Designing a nanobody against the helical surface of MJ0572

How can a binder cover exposed hydrocarbon while also satisfying the charged and polar groups beside it? This site on MJ0572, an uncharacterized protein from Methanocaldococcus jannaschii, poses that problem: its helices display phenylalanines and leucines among arginines, asparagines and acids. All structures and binding outcomes here are computed predictions, and none has been measured in an experiment.

Target sequence: MDENIKKAEYYYKKGVEVGNKGDVEKALEYFNKAIELNPFYRDAWFNKALALRILGRYEEARECFFRGLAVEKHLTHKKYNSDDEK

Starting nanobody: QWQLVESGGGLVQAGGSLRLSCTASGFTISDFLVGWYRQTAGNEREWVAFIFDDGDTIYADSVEGRFTISRDNAKNTVYLQMNSLKPEDTAVYYCAALRGSRNRFNIKFYWGQGTPVTVSS

In silico complex, binder last:
């Protein structure tokens, strides 16, 4: 269980890295891998939605954002969340 | 300095209506995924409604059909129209903007300070 969460974090971070460099399709693949390993990874769902929006896949993005919001109700999951910018 | 300021909360009887406003300053609200959360004492914040940059909307099951989220880009403001209010809608309502500029995958939430809503029976 912890090993899958650590692997999901690895793929999430890879997705952020490549996506910030402009390779949004590769980022989407990494976010998918993160979600496969941890379906309750809120930020991976939100970043998948962002990637899909950049790629013009708006209906899929909406569903992914909804899935990320639904995950917020599961308090037992590790937080990979957005901190306030400071 | 980026700010979200909520207004429009207050005391209302069950069955009544309120409209909440969330005005952004320092950034363009239509560039963000913007929504409303609410929080009762002793509980975590729960999402209520979100509006996307293309105007599409989603609602929590508990409010769908009663609440409507909308956006006025000229006023840099997002609204929550709350109809058919119930005592269980009593909460502090927070506006939230999800920071997600294009090509930036560092997720951040920006929060207002909240506007209290009390629904009496």
């Amino acid at each position: 269980m912890d090993e899958n969460i650590k692997k999901a974090e690895y793929y999430y971070k890879k997705g952020v890295e490549v996506g910030n460099k402009g390779d949004v399709e590769k980022a989407l693949e990494y976010f998918n891998k993160a979600i496969e390993l941890n379906p309750f990874y809120r930020d991976a769902w939100f970043n998948k939605a962002l990637a899909l929006r950049i790629l013009g896949r708006y209906e899929e993005a909406r569903e992914c954002f909804f899935r990320g919001l639904a995950v917020e109700k599961h308090l037992t999951h590790k937080k990979y969340n957005s901190d306030d910018e400071k | 300095q980026w700010q979200l300021v909520e207004s429009g909360g207050g005391l209302v009887q069950a069955g009544g209506s309120l409209r909440l406003s969330c005005t952004a300053s320092g950034f363009t609200i239509s560039d963000f995924l913007v929504g409303w959360y609410r929080q009762t004492a002793g509980n975590e914040r729960e999402w209520v409604a979100f509006i996307f940059d293309d105007g599409d909307t989603i609602y929590a099951d508990s409010v769908e059909g009663r609440f409507t989220i909308s956006r006025d880009n000229a006023k840099n403001t997002v609204y929550l129209q709350m109809n058919s209010l119930k005592p269980e809608d009593t909460a502090v309502y927070y506006c939230a903007a999800l920071r997600g500029s294009r090509n930036r995958f560092n997720i951040k939430f920006y929060w207002g300070q909240g506007t209290p809503v009390t629904v009496s029976s």

Numbering runs sequentially along each chain, not by an antibody scheme. Of the nanobody's three binding loops, CDR1 and CDR2 join framework residue W47 in covering target F65, F66 and L69, while CDR2 aspartates pair with target R53 and R62. CDR3 sets F105 among target V16, G19, F31, N47, L50, A51 and I54. Each mutant is made from, and compared with, the best design so far, called the template.

The first mutant combines S101V, R104F, I107A and K108N in CDR3, and is predicted to be tolerated. The backbone of binder F104 hydrogen bonds to target N20, and the shortened A107 keeps target D43 while trading target N47 for F46. The pose shifts, and binder F105 loses its backbone bond to target N47. Gains and losses may cancel, and the template stays.

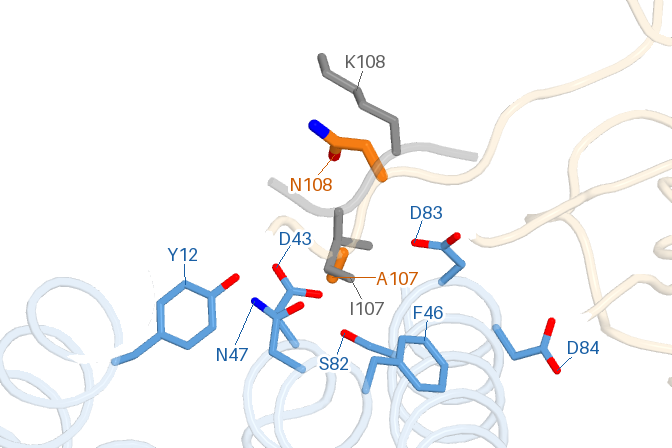
Close-up of I107A and K108N, with old side chains in gray, new ones in orange and target residues, including D43, F46 and N47, in blue. In every panel, a dashed line is a polar contact in that particular model; the text counts only contacts that most of the models share.

With F52E, D56Q and I58W in CDR2 and F105W in CDR3, the mutant underperforms severely in silico and is dropped. The original CDR2 residues all lie against target R62, with binder F52 and I58 also covering target F65. Tryptophan may be too large for the pocket that holds binder F105, but the mutant cannot be placed reliably on the target, and no single edit can be blamed.

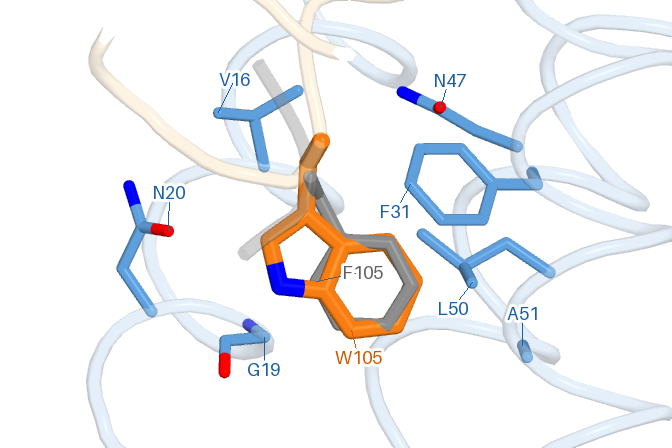
F105W is shown with target V16, G19, N20, F31, N47, L50 and A51.

V34L in CDR1, with N103G and K108N, leaves predicted binding about the same. Binder positions 34 and 108 have no lasting contact before or after, and G103 only grazes target G19, N20 and I54. Target N20 gains a hydrogen bond from the backbone of binder R104 and loses one from binder N106. The template is unchanged.

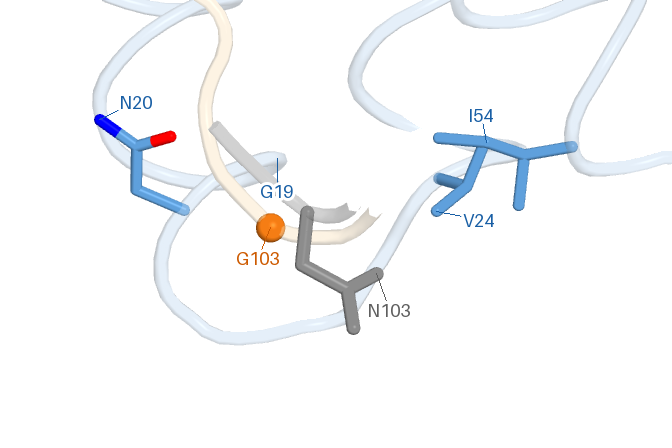
N103G is shown with target G19, N20, V24 and I54.

A mutant carrying Y59V in CDR2, N103T and K108S is predicted to bind more weakly. Binder T103 packs and hydrogen bonds with target N20, which the asparagine only brushes. However, CDR2 loses the contacts of F50 with target L69, F52 with target R62 and D53 with target R53. The local gain seems not to repay these losses, and the edits are discarded.

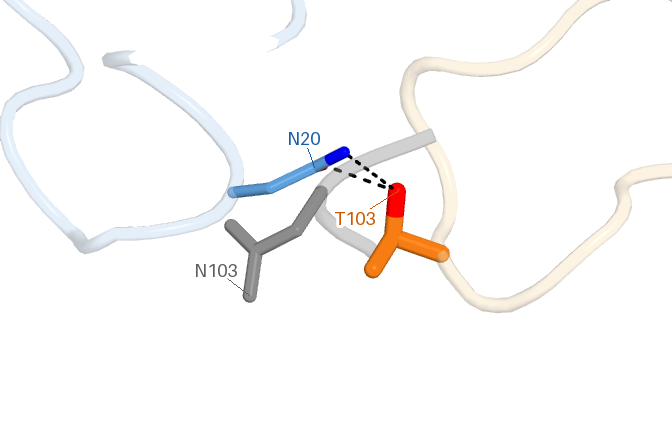
N103T is shown with target N20, the old binder laid onto the new pose.

The single CDR3 edit G100W is predicted to be advantageous. Glycine has no side chain and scarcely reaches target L50, whereas tryptophan lies against target A49, L50 and R53. Its broad ring probably buries surface that glycine leaves uncovered; even arginine offers a hydrocarbon stem and a flat head to an aromatic partner. This mutant becomes the template.

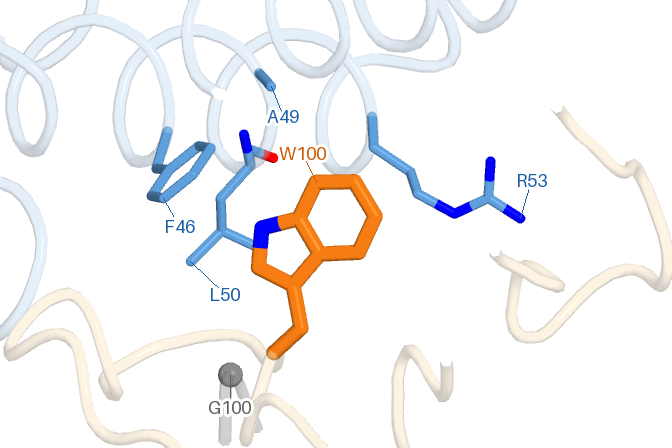
G100W is shown with target F46, A49, L50 and R53.

Together, S101G, I107T and K108R underperform slightly in silico and are not kept. Binder I107 rests on target D43 and N47, while the smaller, more polar threonine holds no stable contact. Hydrogen bonds from binder F105 to target N47 and from binder N106 to target N20 also disappear. The loop may be less well seated, through the threonine, the flexible glycine or both.

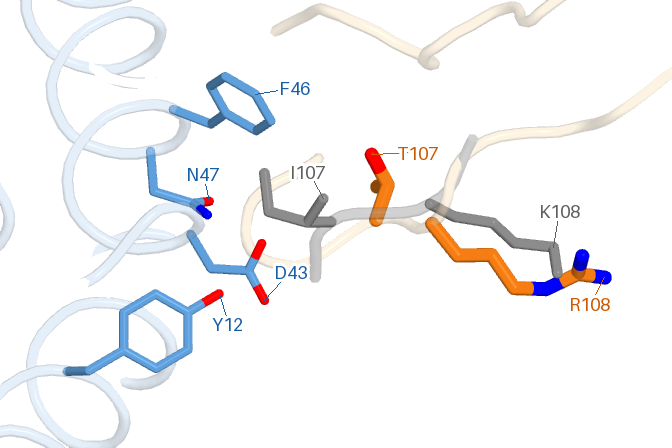
I107T and K108R are shown with target Y12, D43, F46 and N47.

The combination of W100Y, S101F, N103H and F105N is predicted to be severely damaging, so the template stands. No dependable pose emerges from which to read new contacts. Replacing the enclosed ring of binder F105 with a small polar amide is a plausible cause, although the packing of binder W100 and N103 is also at stake.

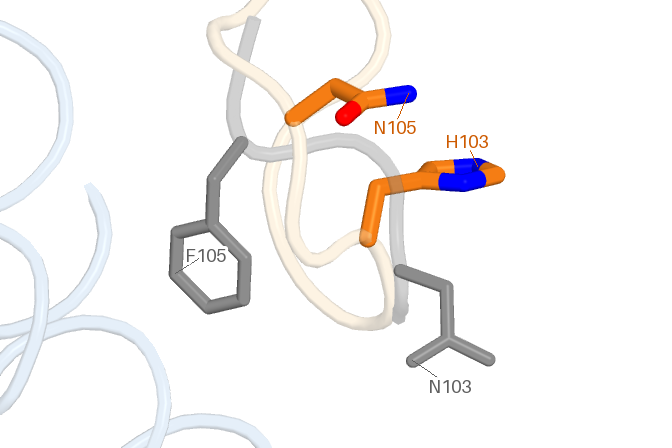
F105N and N103H are shown with the old binder laid onto the new pose and no target residue near enough to draw.

A mutant with I58L, L98Q, N103G and R104H is predicted to bind more tightly. Leucine at binder position 58 keeps target R62 and exchanges target F65 for F66. Binder Q98 gives up a faint contact with target F65, which binder W100 now reaches. Binder G103 largely withdraws from target N20, while the backbone of H104 hydrogen bonds to it. The loops may settle better as a whole, though no edit is isolated. All four enter the template.

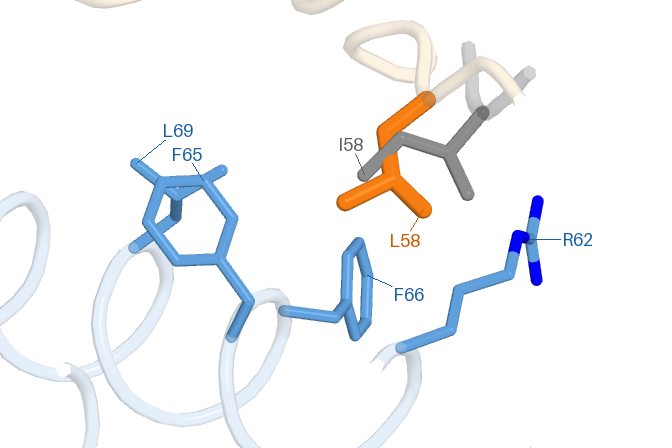
I58L is shown with target R62, F65, F66 and L69.

L33V in CDR1, with D54N and T57A in CDR2, is neutral in silico. Valine covers target F65 as leucine does, and binder position 54 goes from no stable contact to brushing target Y58. Target R62 loses its bond to the binder backbone at 57 and its salt bridge to binder D56, which packs against it instead. These polar links appear dispensable, but the template stays.

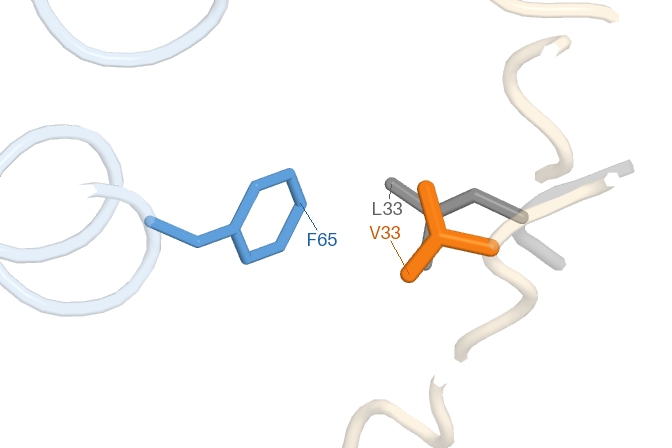
L33V is shown with target F65.

D56Q alone is predicted to be tolerated. The binder's salt bridge to target R62 gives way to packing by the neutral glutamine. An exposed ion pair often yields little net benefit, because both charges must shed some water to form it, and that may apply here. The edit is not carried forward.

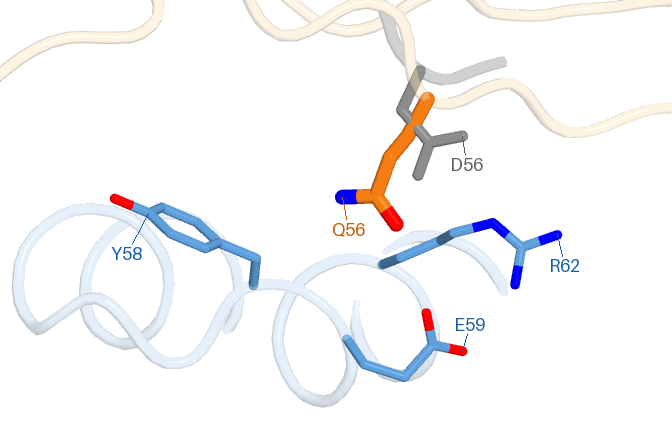
D56Q is shown with target Y58, E59 and R62.

The mutant with D56E, N106Y and F109E underperforms by a wide margin in silico. Binder E56 pairs with target R53 and R62, and Y106 leaves target N20 for K86. At binder position 109, a ring lying on target F46 becomes a carboxylate that pairs with target R42 but sits near the like charge of target E72. Lost packing and repulsion plausibly outweigh the new salt bridges. The template is retained.

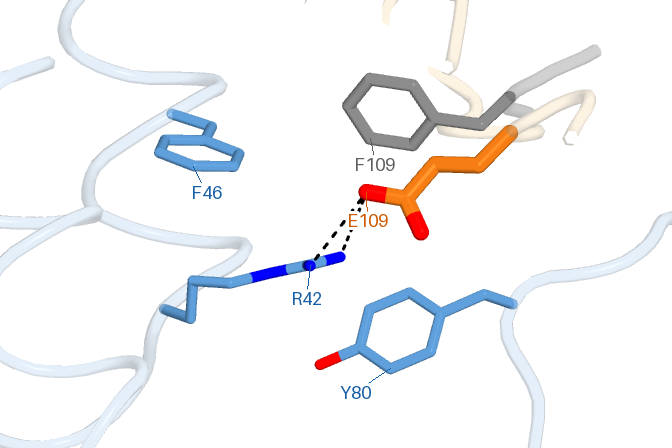
F109E is shown with target R42, F46 and Y80.

Combining L33V, W100M, S101V and I107P makes little difference to predicted binding, and the template stays. Binder M100 still covers target A49, L50 and R53, though not F65. Binder P107 keeps isoleucine's contacts with target D43, F46 and N47, and the valines change little. Positions 100 and 107 of the binder thus seem to accept different nonpolar shapes.

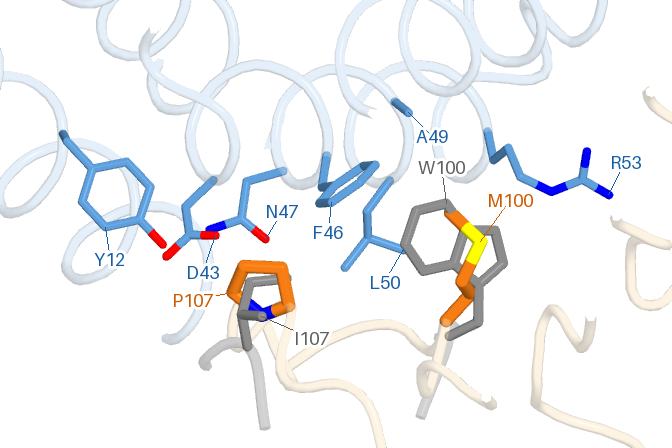
W100M and I107P are shown with target residues including D43, F46, N47, A49, L50 and R53.

W100D by itself is predicted to be severely damaging and is dropped. The aspartate forms a salt bridge with target R53 but abandons tryptophan's packing on target A49, L50 and F65. Farther away, binder framework residue Y37 loses target E72. Despite its arginine, this patch appears to need nonpolar cover more than an opposite charge.

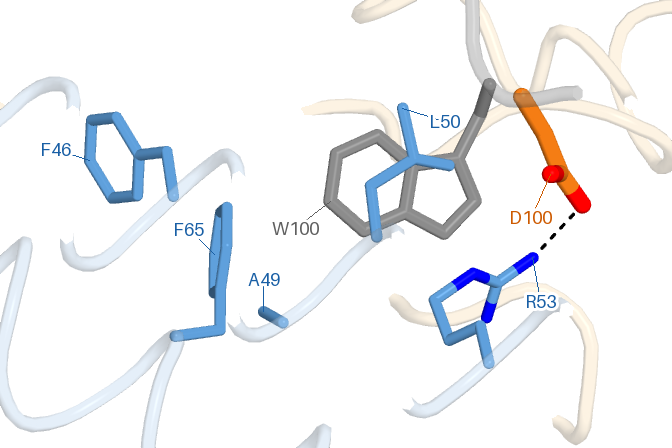
W100D is shown with target F46, A49, L50, R53 and F65.

With F50W, T57D and W100K, the nanobody is predicted to bind far more weakly. Binder K100 merely brushes target L50, W50 keeps target F65 but loses L69, and D57 preserves the backbone bond to target R62. Binder L33 and Y37 also lose their partners. A positive charge probably suits this greasy patch beside target R53 poorly, though the other edits may contribute. None is kept.

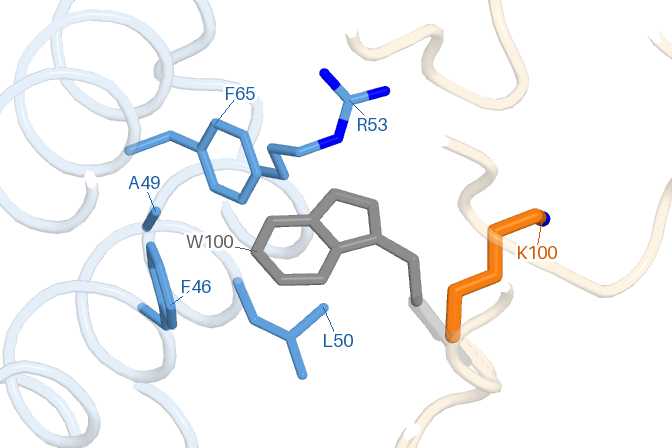
W100K is shown with target F46, A49, L50, R53 and F65.

The CDR3 edit N106D performs on a par with the template in silico and does not replace it. Aspartate has nearly the shape of asparagine and keeps the hydrogen bond to target N20, which may explain why the added charge matters little.

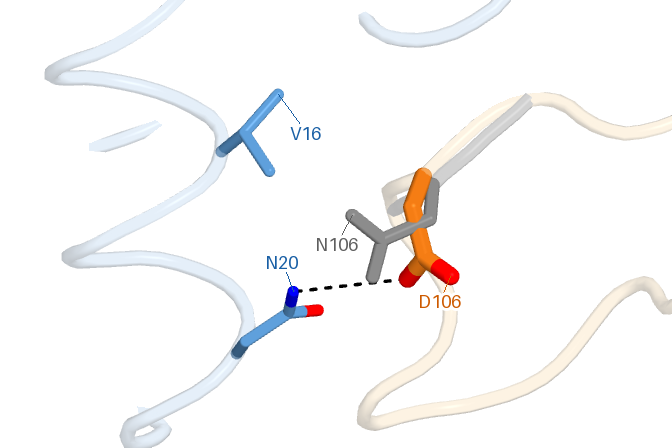
N106D is shown with target V16 and N20.

The mutant carrying L33V, W100F and S101V outperforms the template in silico and takes its place. Like tryptophan, binder F100 covers target A49, L50, R53 and F65, and both valines keep their predecessors' partners. Binder L58 gains target F65 while binder F52 loses target R62, so the contacts do not clearly explain the gain. The smaller ring may fit better, but it is not tested apart from the valines.

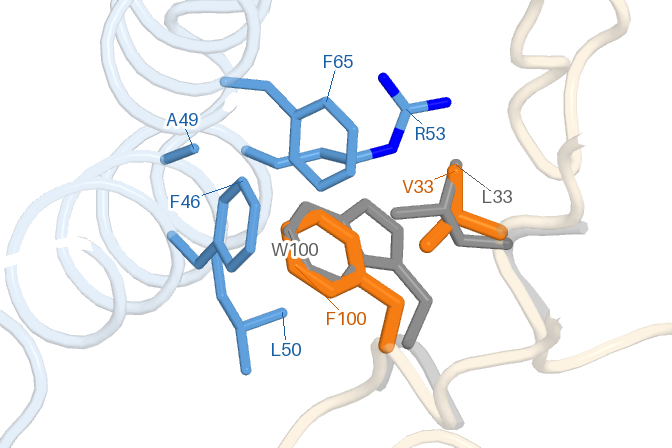
W100F and L33V are shown with target F46, A49, L50, R53 and F65.

This last template is the best design overall, with a confidently modelled interface, and is predicted to bind far more tightly than the starting nanobody. It carries L33V, I58L, L98Q, G100F, S101V, N103G and R104H.

Final sequence: QWQLVESGGGLVQAGGSLRLSCTASGFTISDFVVGWYRQTAGNEREWVAFIFDDGDTLYADSVEGRFTISRDNAKNTVYLQMNSLKPEDTAVYYCAAQRFVRGHFNIKFYWGQGTPVTVSS

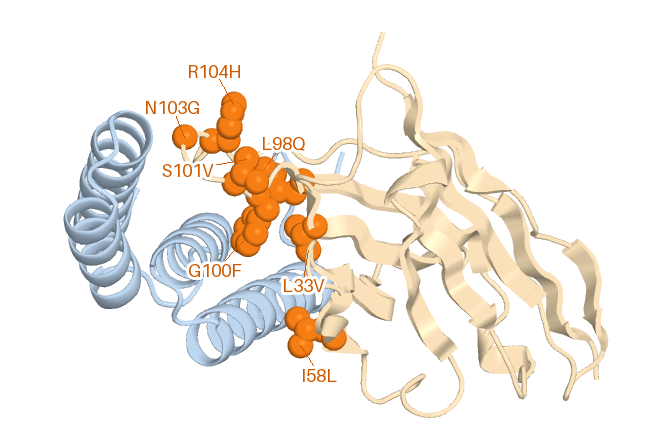
The whole final complex is shown with the target in pale blue, the binder in pale orange and the side chains that differ from the start as orange spheres.

The predictions favor broad nonpolar cover on this target. The clearest case is binder position 100, where a large uncharged side chain, preferably phenylalanine or tryptophan, spans target A49, L50, R53 and F65. They also favor keeping binder F105 in its pocket and F109 on target F46, although both are replaced only alongside other edits. Binder V33, W47, F50, F52 and L58 supply hydrophobic cover for target F65, F66 and L69, and a nonpolar residue suits binder position 107.

Around this core, the favored design keeps hydrogen bonds from CDR3 to target N20 and N47 and from binder Y37 to target E72, with CDR2 acids facing target R53 and R62. Binder positions 56 and 106 accept similar polar residues with or without a charge. What the predictions disfavor is disturbing binder F105, putting a charge at binder position 100, or giving up aromatic packing to gain a salt bridge.